The target is a PadR family transcriptional regulator from Pseudonocardia.

Target sequence: MSAVRMLVLGVVRDLGQAHGYQVRRELMSWRADAWANVAPASIYQALRTLTKRGLVSEVGTESGGGPERTVYRLTPDGETEFWHLVRSAVSDPHDTLDELSAAFGFLHLLPRAEVATLLDYRVRALWAQLVRVDPPVEPGADRPVVGPDAAKPAQVGALMQLAASRLRAEIDWSLDLAGRIRDGTFVLDGGVTSKA

Starting nanobody, numbered sequentially along the chain: QVKLQESGGGLVQPGESLTLSCAVSVRATDFIAMGWYRQAPGKQREMVASIFHDGFTEYLDSVKGRFTVSRDNTKNTVKLQMNSLKPEDTAIYYCNAQTLTPDGRLSYWGQGTQVTVSS

A model of the two together, with the target as the first chain:
């Protein structure tokens, strides 16, 4: 839901003014269909929805007419919403990675200390989820087979172990990336390194 | 092996202060969460104060405003400043530190230090 809106707002923002063809072409050149699961058809629906909500405005129709020739510009409310979507996608874990993947296309536009802080918020949110499903162990102890409810079927315990494993991996990834962003060993860029 | 060593416990009068310290044998920044738990006789162990890797802190409601948890990354210590102590704060206080591996959430405990507030 929000990944397509974020990407469309971001492209219109980057171009200053854009018509529907340009937005679609830009997002397909980024391969957003592959890494953010964005269907090309949903881009035009997103433009209509964002216009209706006052987040983009129609500034005119280019010569030749037709709905795909409408030119869009970001409104002040659209600018505010875009950055809210980017920041929330990083700080607030979701069941899918679509919003996080979309946000990563724009993180080079934020101060790197802020990106690291958003990832720290993500770790806290993930940790809160983890402690409900992942009992702690003391080092060197046998790993307990602990269900949070002894009446639950064994397959529920297996699903909880899967959930715990995913949460631990996401926490580890978020901590490592935040650290590497802070110390400069991972560069947030639009294609530029310190050599460039 | 990771070791946690508490110090600073003792016997005090109501209204007095104590500082608990927990020395960690590895970098304090290696842990996602560190903090203090306490256990009074006949009661379950309860979280008193926690400090997260980014500096965010949480407190048991009954100690808010009186207790402060802090971490000193240069000395690899976690401290609990306990002010305005009350008889109900009497307990064994345990340092705790938690981290992750791919296989689980690891929790390390100290041996505990006794805090007794006379009535």
């Amino acid at each position: 839901m929000s990944a397509v809106r974020m990407l469309v707002l971001g492209v219109v923002r980057d171009l200053g003014q854009a018509h529907g063809y340009q937005v679609r072409r830009e997002l397909m050149s980024w391969r957003a269909d592959a890494w953010a699961n964005v269907a090309p058809a949903s881009i035009y629906q997103a433009l209509r929805t964002l216009t209706k909500r006052g987040l983009v405005s129609e500034v005119g129709t280019e010569s030749g007419g037709g709905p795909e020739r409408t030119v869009y510009r970001l409104t002040p409310d659209g600018e505010t919403e875009f950055w809210h979507l980017v920041r929330s996608a990083v700080s607030d874990p979701h069941d899918t990675l679509d919003e996080l993947s979309a946000a990563f296309g724009f993180l080079h536009l934020l101060p790197r200390a802020e990106v690291a802080t958003l990832l720290d918020y993500r770790v806290r949110a993930l940790w809160a989820q983890l402690v409900r499903v992942d009992p702690p162990v003391e080092p060197g102890a046998d790993r307990p087979v602990v269900g949070p409810d002894a009446a639950k079927p064994a397959q529920v315990g297996a699903l909880m172990q899967l959930a715990a494993s995913r949460l631990r991996a996401e926490i580890d990834w978020s901590l490592d990336l935040a650290g590497r962003i802070r110390d400069g060993t991972f560069v947030l860029d639009g294609g530029v390194t310190s050599k460039a | 092996q990771v070791k946690l060593q508490e110090s600073g416990g003792g016997l005090v009068q109501p209204g007095e202060s104590l500082t608990l310290s927990c020395a960690v044998s590895v970098r304090a920044t290696d842990f996602i969460a560190m903090g203090w738990y306490r256990q009074a006789p006949g009661k379950q162990r309860e979280m008193v104060a926690s400090i997260f890797h980014d500096g965010f802190t949480e407190y048991l409601d009954s100690v808010k405003g009186r207790f402060t948890v802090s971490r000193d990354n240069t000395k690899n210590t976690v401290k609990l400043q306990m002010n305005s102590l009350k008889p109900e704060d009497t307990a064994i206080y345990y340092c705790n530190a938690q981290t992750l591996t791919p296989d689980g959430r690891l929790s390390y405990w100290g041996q505990g230090t006794q805090v007794t507030v006379s009535s």

All structures and effects on binding here were computed from predicted complexes, and none was measured.

The first variant, Q98Y/Y108I, changed two CDR3 residues that rested against target W127 and P139, respectively. The modeled complex suggested much looser binding than for the starting design, which remained the parent. No reliable pose emerged, leaving the cause unclear.

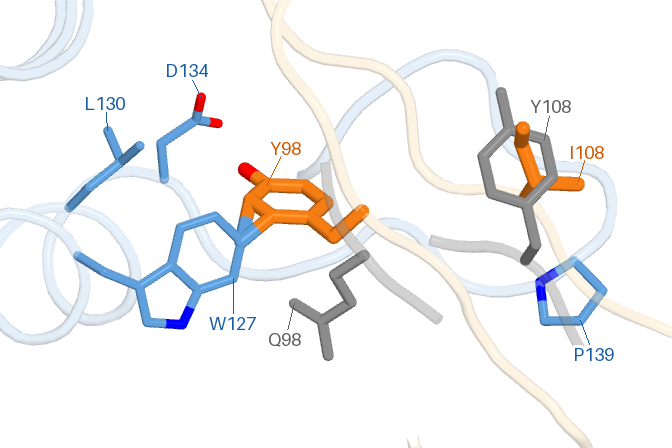
Q98Y/Y108I near target W127 and P139, with old side chains gray, new ones orange and target residues blue. These views use one predicted model apiece and draw its polar contacts as dashes; the text follows the consensus of the predictions, so the two can differ.

In F52W/D103R, CDR2's F52 had contacted target V123, R124 and W127, while D103 made a backbone hydrogen bond to target R143. This binder was predicted to attach about as firmly as the parent and was not kept. W52 retained R124 and W127, and R103 only grazed target R168. An aromatic ring still covered most of the same surface, which may explain the tolerance.

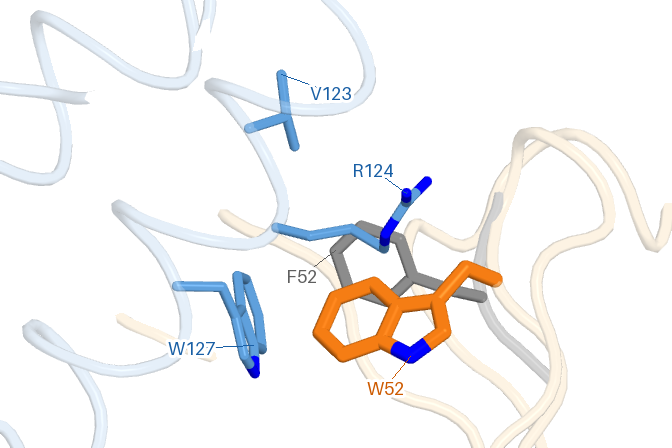
F52W beside target V123, R124 and W127.

F52A/F56L/Y108F altered the same F52, along with F56, which lay against target R124, and Y108, against target P139. In the model it seemed to strongly disfavor complex formation, and it was dropped. The binder could not be placed with confidence. Losing both CDR2 rings that flanked the target arginine is a plausible cause.

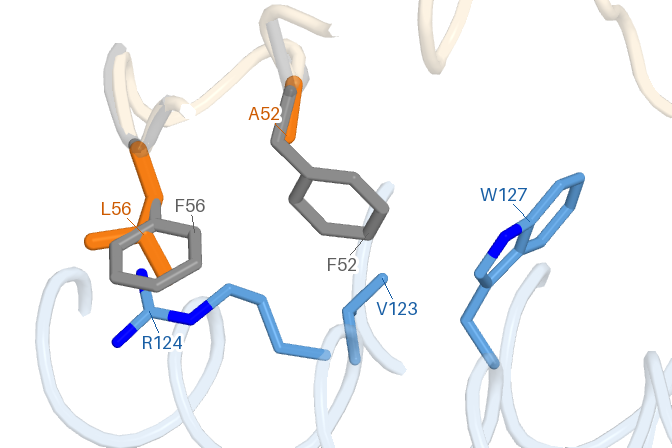
F52A/F56L laid onto the parent's pose, near target V123, R124 and W127.

G104A/S107A changed a CDR3 glycine that brushed target D134 and R168 and a serine that paired backbone to backbone with target V137. With these swaps, the binder was predicted to hold the target more firmly, and it became the parent. A107 kept the pairing and added contact with target P136, A104 remained peripheral, and D103's backbone bonded to target R168. Alanine may suit the nonpolar proline, while replacing glycine may steady the loop.

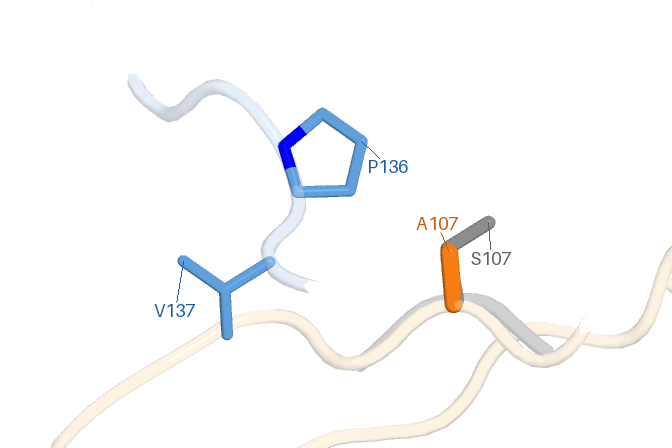
S107A beside target P136 and V137.

P102L/R105H/L106R replaced P102, whose backbone bonded to target R168, and L106, which skimmed target V137. It also replaced R105, which lay across target W127, V131 and P136 and hydrogen bonded to the backbone of D134 and V137. Modeling suggested looser binding, so the parent stood. L102 and H105 preserved the hydrogen bonds and R106 leaned on V137, but H105 lost V131 and D103 lost its R168 bond. Histidine may be too short to stand in for arginine.

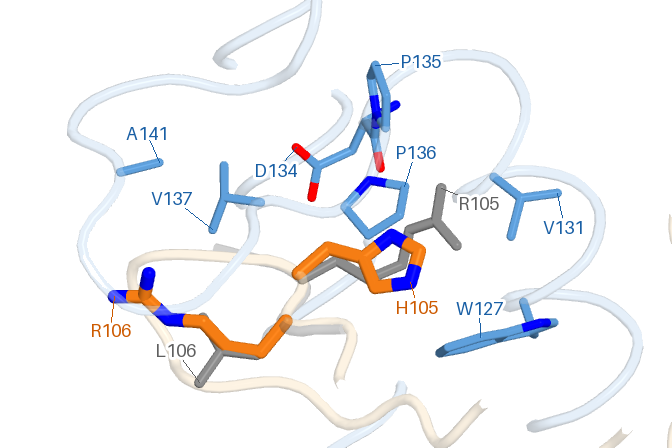
R105H/L106R among target W127, V131, D134, P136 and V137.

H53R/R105G/A107Y changed R105 again, together with H53, which touched target D120, V123 and L175, and A107, at target P136 and V137. This binder was expected to attach far less firmly and was discarded. It had no dependable pose. Glycine removes the whole arginine side chain and tyrosine could crowd the target loop, but neither effect was isolated.

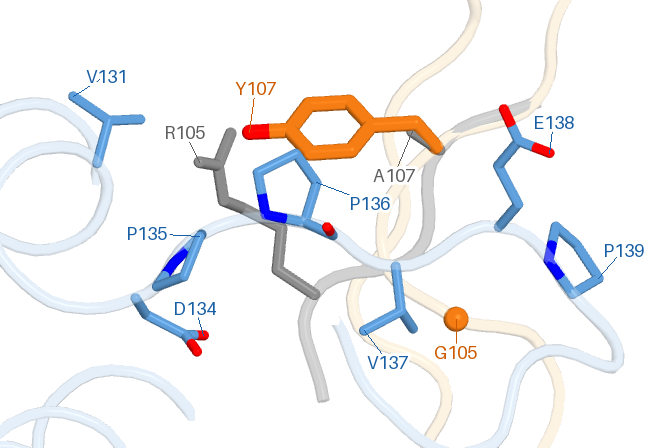
R105G/A107Y laid onto the parent's pose, along target V131 and D134 to P139.

In L100I/P102N, the leucine had touched target W127, R168 and I171, and the proline's backbone had bonded to R168. Predicted complex formation seemed essentially unaffected, and the parent stayed. I100 traded W127 for target D172, N102 kept the bond, and T101 added another to R168. Because these bonds use the binder's backbone, they can probably survive some side-chain changes.

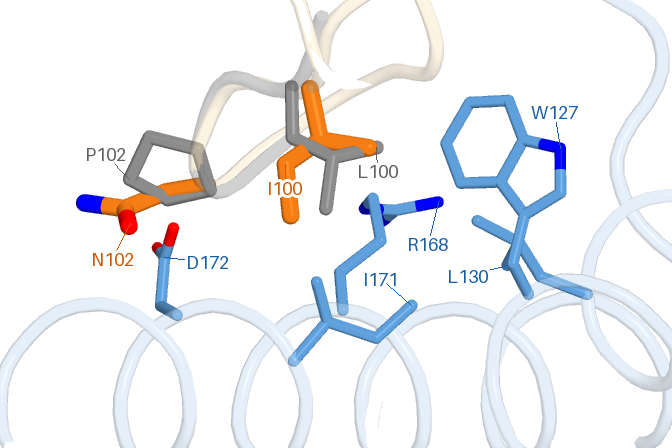
L100I/P102N near target W127, R168, I171 and D172.

L100Y/R105E/L106Y replaced three CDR3 residues that between them met target W127, R168, I171 and the loop around V137. The binder was computed to hold the target much less firmly and was set aside. Its pose shifted, and although Y100 hydrogen bonded to target D172 and Y106 to D134 and R168, E105 had no stable contact, and P102 and D103 lost their R168 bonds. A negative charge probably fits poorly near target D134.

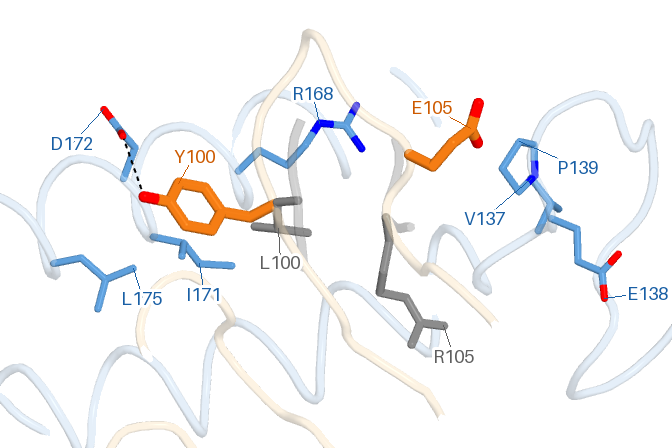
L100Y/R105E with target V137 to P139, R168, I171, D172 and L175.

F56L/D103E changed the ring against target R124 and an aspartate whose backbone bonded to target R168. The modeled complex pointed to much looser binding, and the parent was retained. L56 still touched R124, while E103 only brushed R168. Leucine cannot offer an arginine the cation–π attraction of a ring, which may have mattered alongside the lost bond.

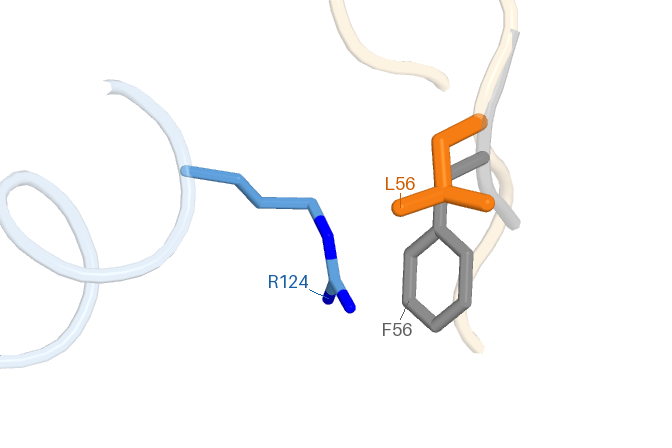
F56L beside target R124.

F56H/Q98E/R105K revisited F56 at target R124, Q98 at target W127 and R105 along the target loop. This binder was predicted to attach less firmly and was not adopted. H56 kept R124, and E98 kept W127 while adding target P136. K105 touched target W127, L130 and D134 but made neither of arginine's hydrogen bonds, suggesting that positive charge alone was not enough.

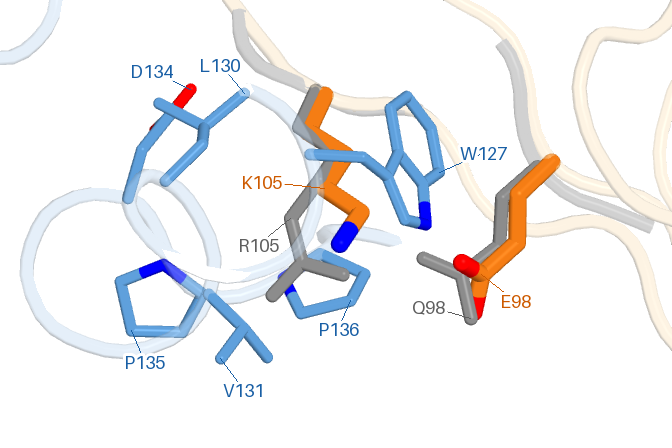
R105K/Q98E near target W127, L130, V131, D134 and P136.

A107S/Y108R changed the residues lying along target P136, V137 and P139. It appeared to disfavor the modeled complex heavily and was dropped. S107 only grazed the loop, R108 found no lasting partner, P102 and D103 lost their bonds to target R168, and R105 left target W127. Since serine had paired with V137 in the starting design, losing the ring against P139 is the likelier cause.

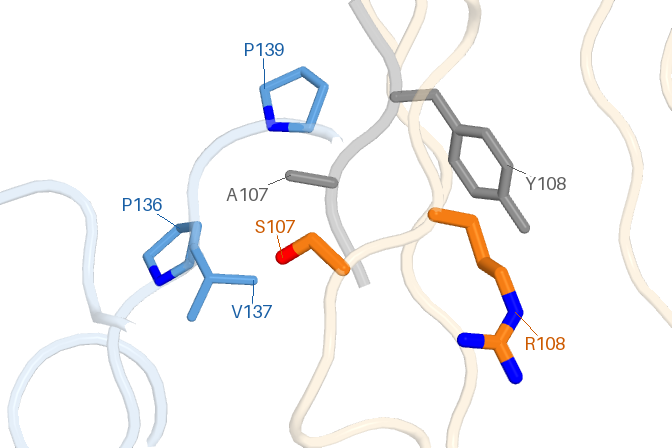
A107S/Y108R beside target P136, V137 and P139.

A33V/L100I/D103S combined a CDR1 alanine touching target W127, the leucine at target W127, R168 and I171, and the aspartate bonded to R168. The binder was predicted to hold the target more firmly and became the parent. V33 stayed against W127, I100 again traded W127 for target D172, and the backbones of T101, P102 and S103 all bonded to R168. A104 and L106 settled against target V137. L100I had brought no gain alongside P102N, so the larger valine or uncharged serine may have contributed.

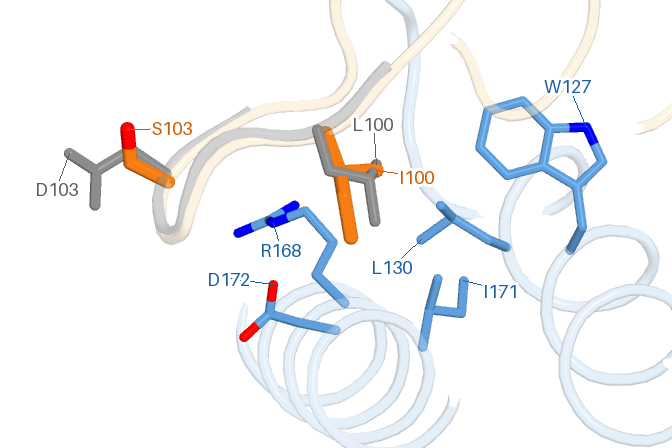
L100I/D103S near target W127, R168, I171 and D172.

V33L/A104P changed residues touching target W127 and V137, respectively. Modeling suggested far looser binding, and the parent stood. Both contacts persisted, but T101 lost its bond to target R168, and H53 and D54 lost packing against target D120 and R124. Proline's restricted backbone may have distorted CDR3, though leucine could also have contributed.

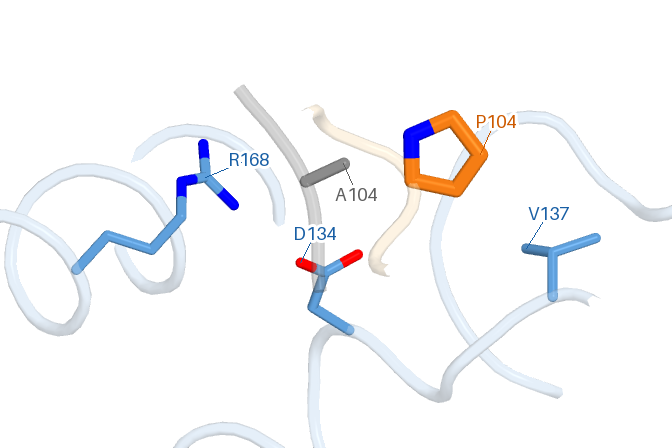
A104P among target D134, V137 and R168.

V33L/S103Q/Y108W changed the valine at target W127, the serine bonded to target R168 and the tyrosine at target P139. This binder was expected to attach with about equal firmness and was not carried forward. All three contacts survived, though I100 lost target D172. Tryptophan presumably offered P139 a comparable ring, and the tolerance of L33 here makes A104P the stronger suspect in the previous variant.

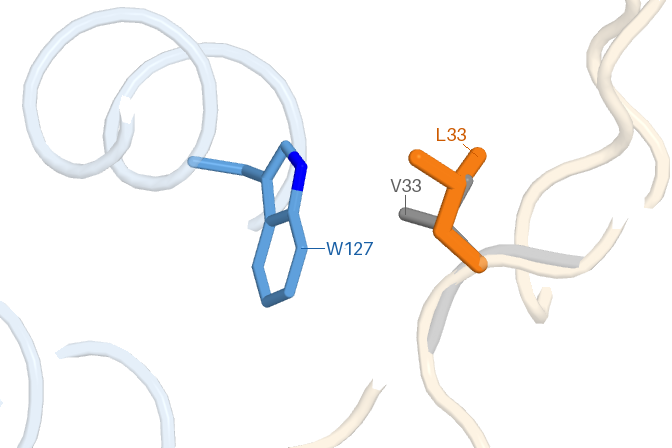
V33L beside target W127.

In H53I/Q98W, the histidine had hydrogen bonded to target D120 and touched V123 and L175, while the glutamine met target W127. The pair seemed to disfavor the predicted complex, and the parent stayed. W98 added target P136, but I53 retained only nonbonding contact with D120, and S103 lost its bond to target R168. Isoleucine's side chain cannot hydrogen bond to an aspartate, which may account for part of the decline.

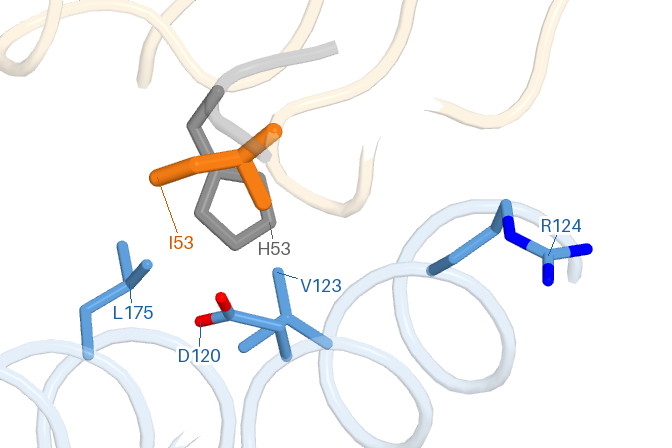
H53I near target D120, V123, R124 and L175.

D30N/G55D changed CDR1 and CDR2 residues with no consistent target contact. The binder was computed to hold the target about as firmly and was not kept. Neither new side chain engaged the target, which probably explains the result, although I100 lost target D172.

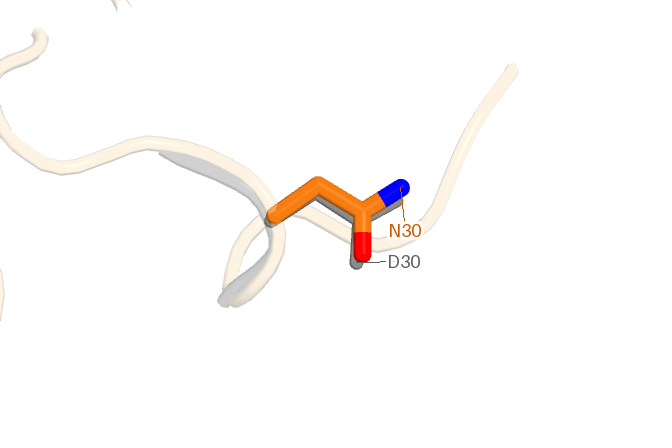
D30N, with no target residue close enough to be drawn.

I32F/F56W/P102H replaced I32, which touched target W127 and L175, F56 at target R124, and P102, bonded to target R168. The modeled complex suggested looser binding, and the swaps were dropped. F32 added target V123 and W56 kept R124, but H102 exchanged its bond for contact with target A169 and D172. The pose shifted, separating F52 from R124 and H53 from target D120. The added bulk may have pushed CDR2 out of place.

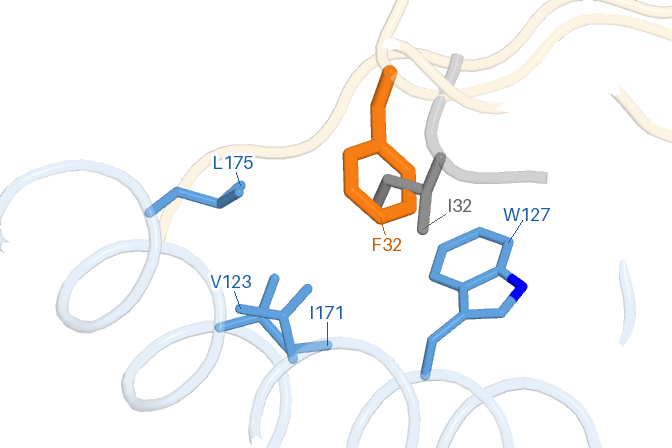
I32F among target V123, W127, I171 and L175.

The best design carried A33V/L100I/D103S/G104A/S107A and was predicted to bind far better than the start, with moderate confidence in its interface.

Final sequence: QVKLQESGGGLVQPGESLTLSCAVSVRATDFIVMGWYRQAPGKQREMVASIFHDGFTEYLDSVKGRFTVSRDNTKNTVKLQMNSLKPEDTAIYYCNAQTITPSARLAYWGQGTQVTVSS

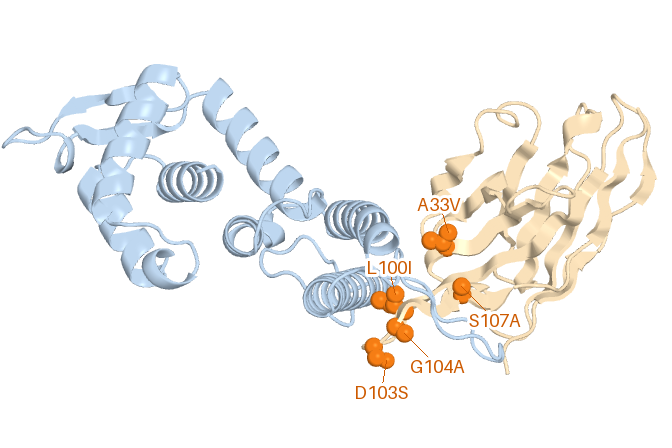
The final complex, with the target pale blue, the binder pale orange and the changed side chains as orange spheres.

Although no swap was tested alone, the predictions favor a binder that surrounds target W127 with I32, V33, F52, Q98 and R105. Around target R124 they favor an aromatic at binder position 52, phenylalanine at 56 and the salt bridge from D54, with H53 bonding to nearby target D120. In CDR3, they favor leucine or isoleucine at 100 against target I171, and a backbone at 101–103 shaped to bond with target R168. Along the target loop from D134 to P139, they favor arginine at binder position 105, alanine at 104 and 107, and tyrosine or tryptophan at 108, beside W109 at target E138.

The predictions argue against replacing binder R105 or F56, since every variant that did so fared worse. They also count against proline at 104, nonaromatic residues at 108, and bulky additions that gain local contacts while displacing the binder from target D120 or R168.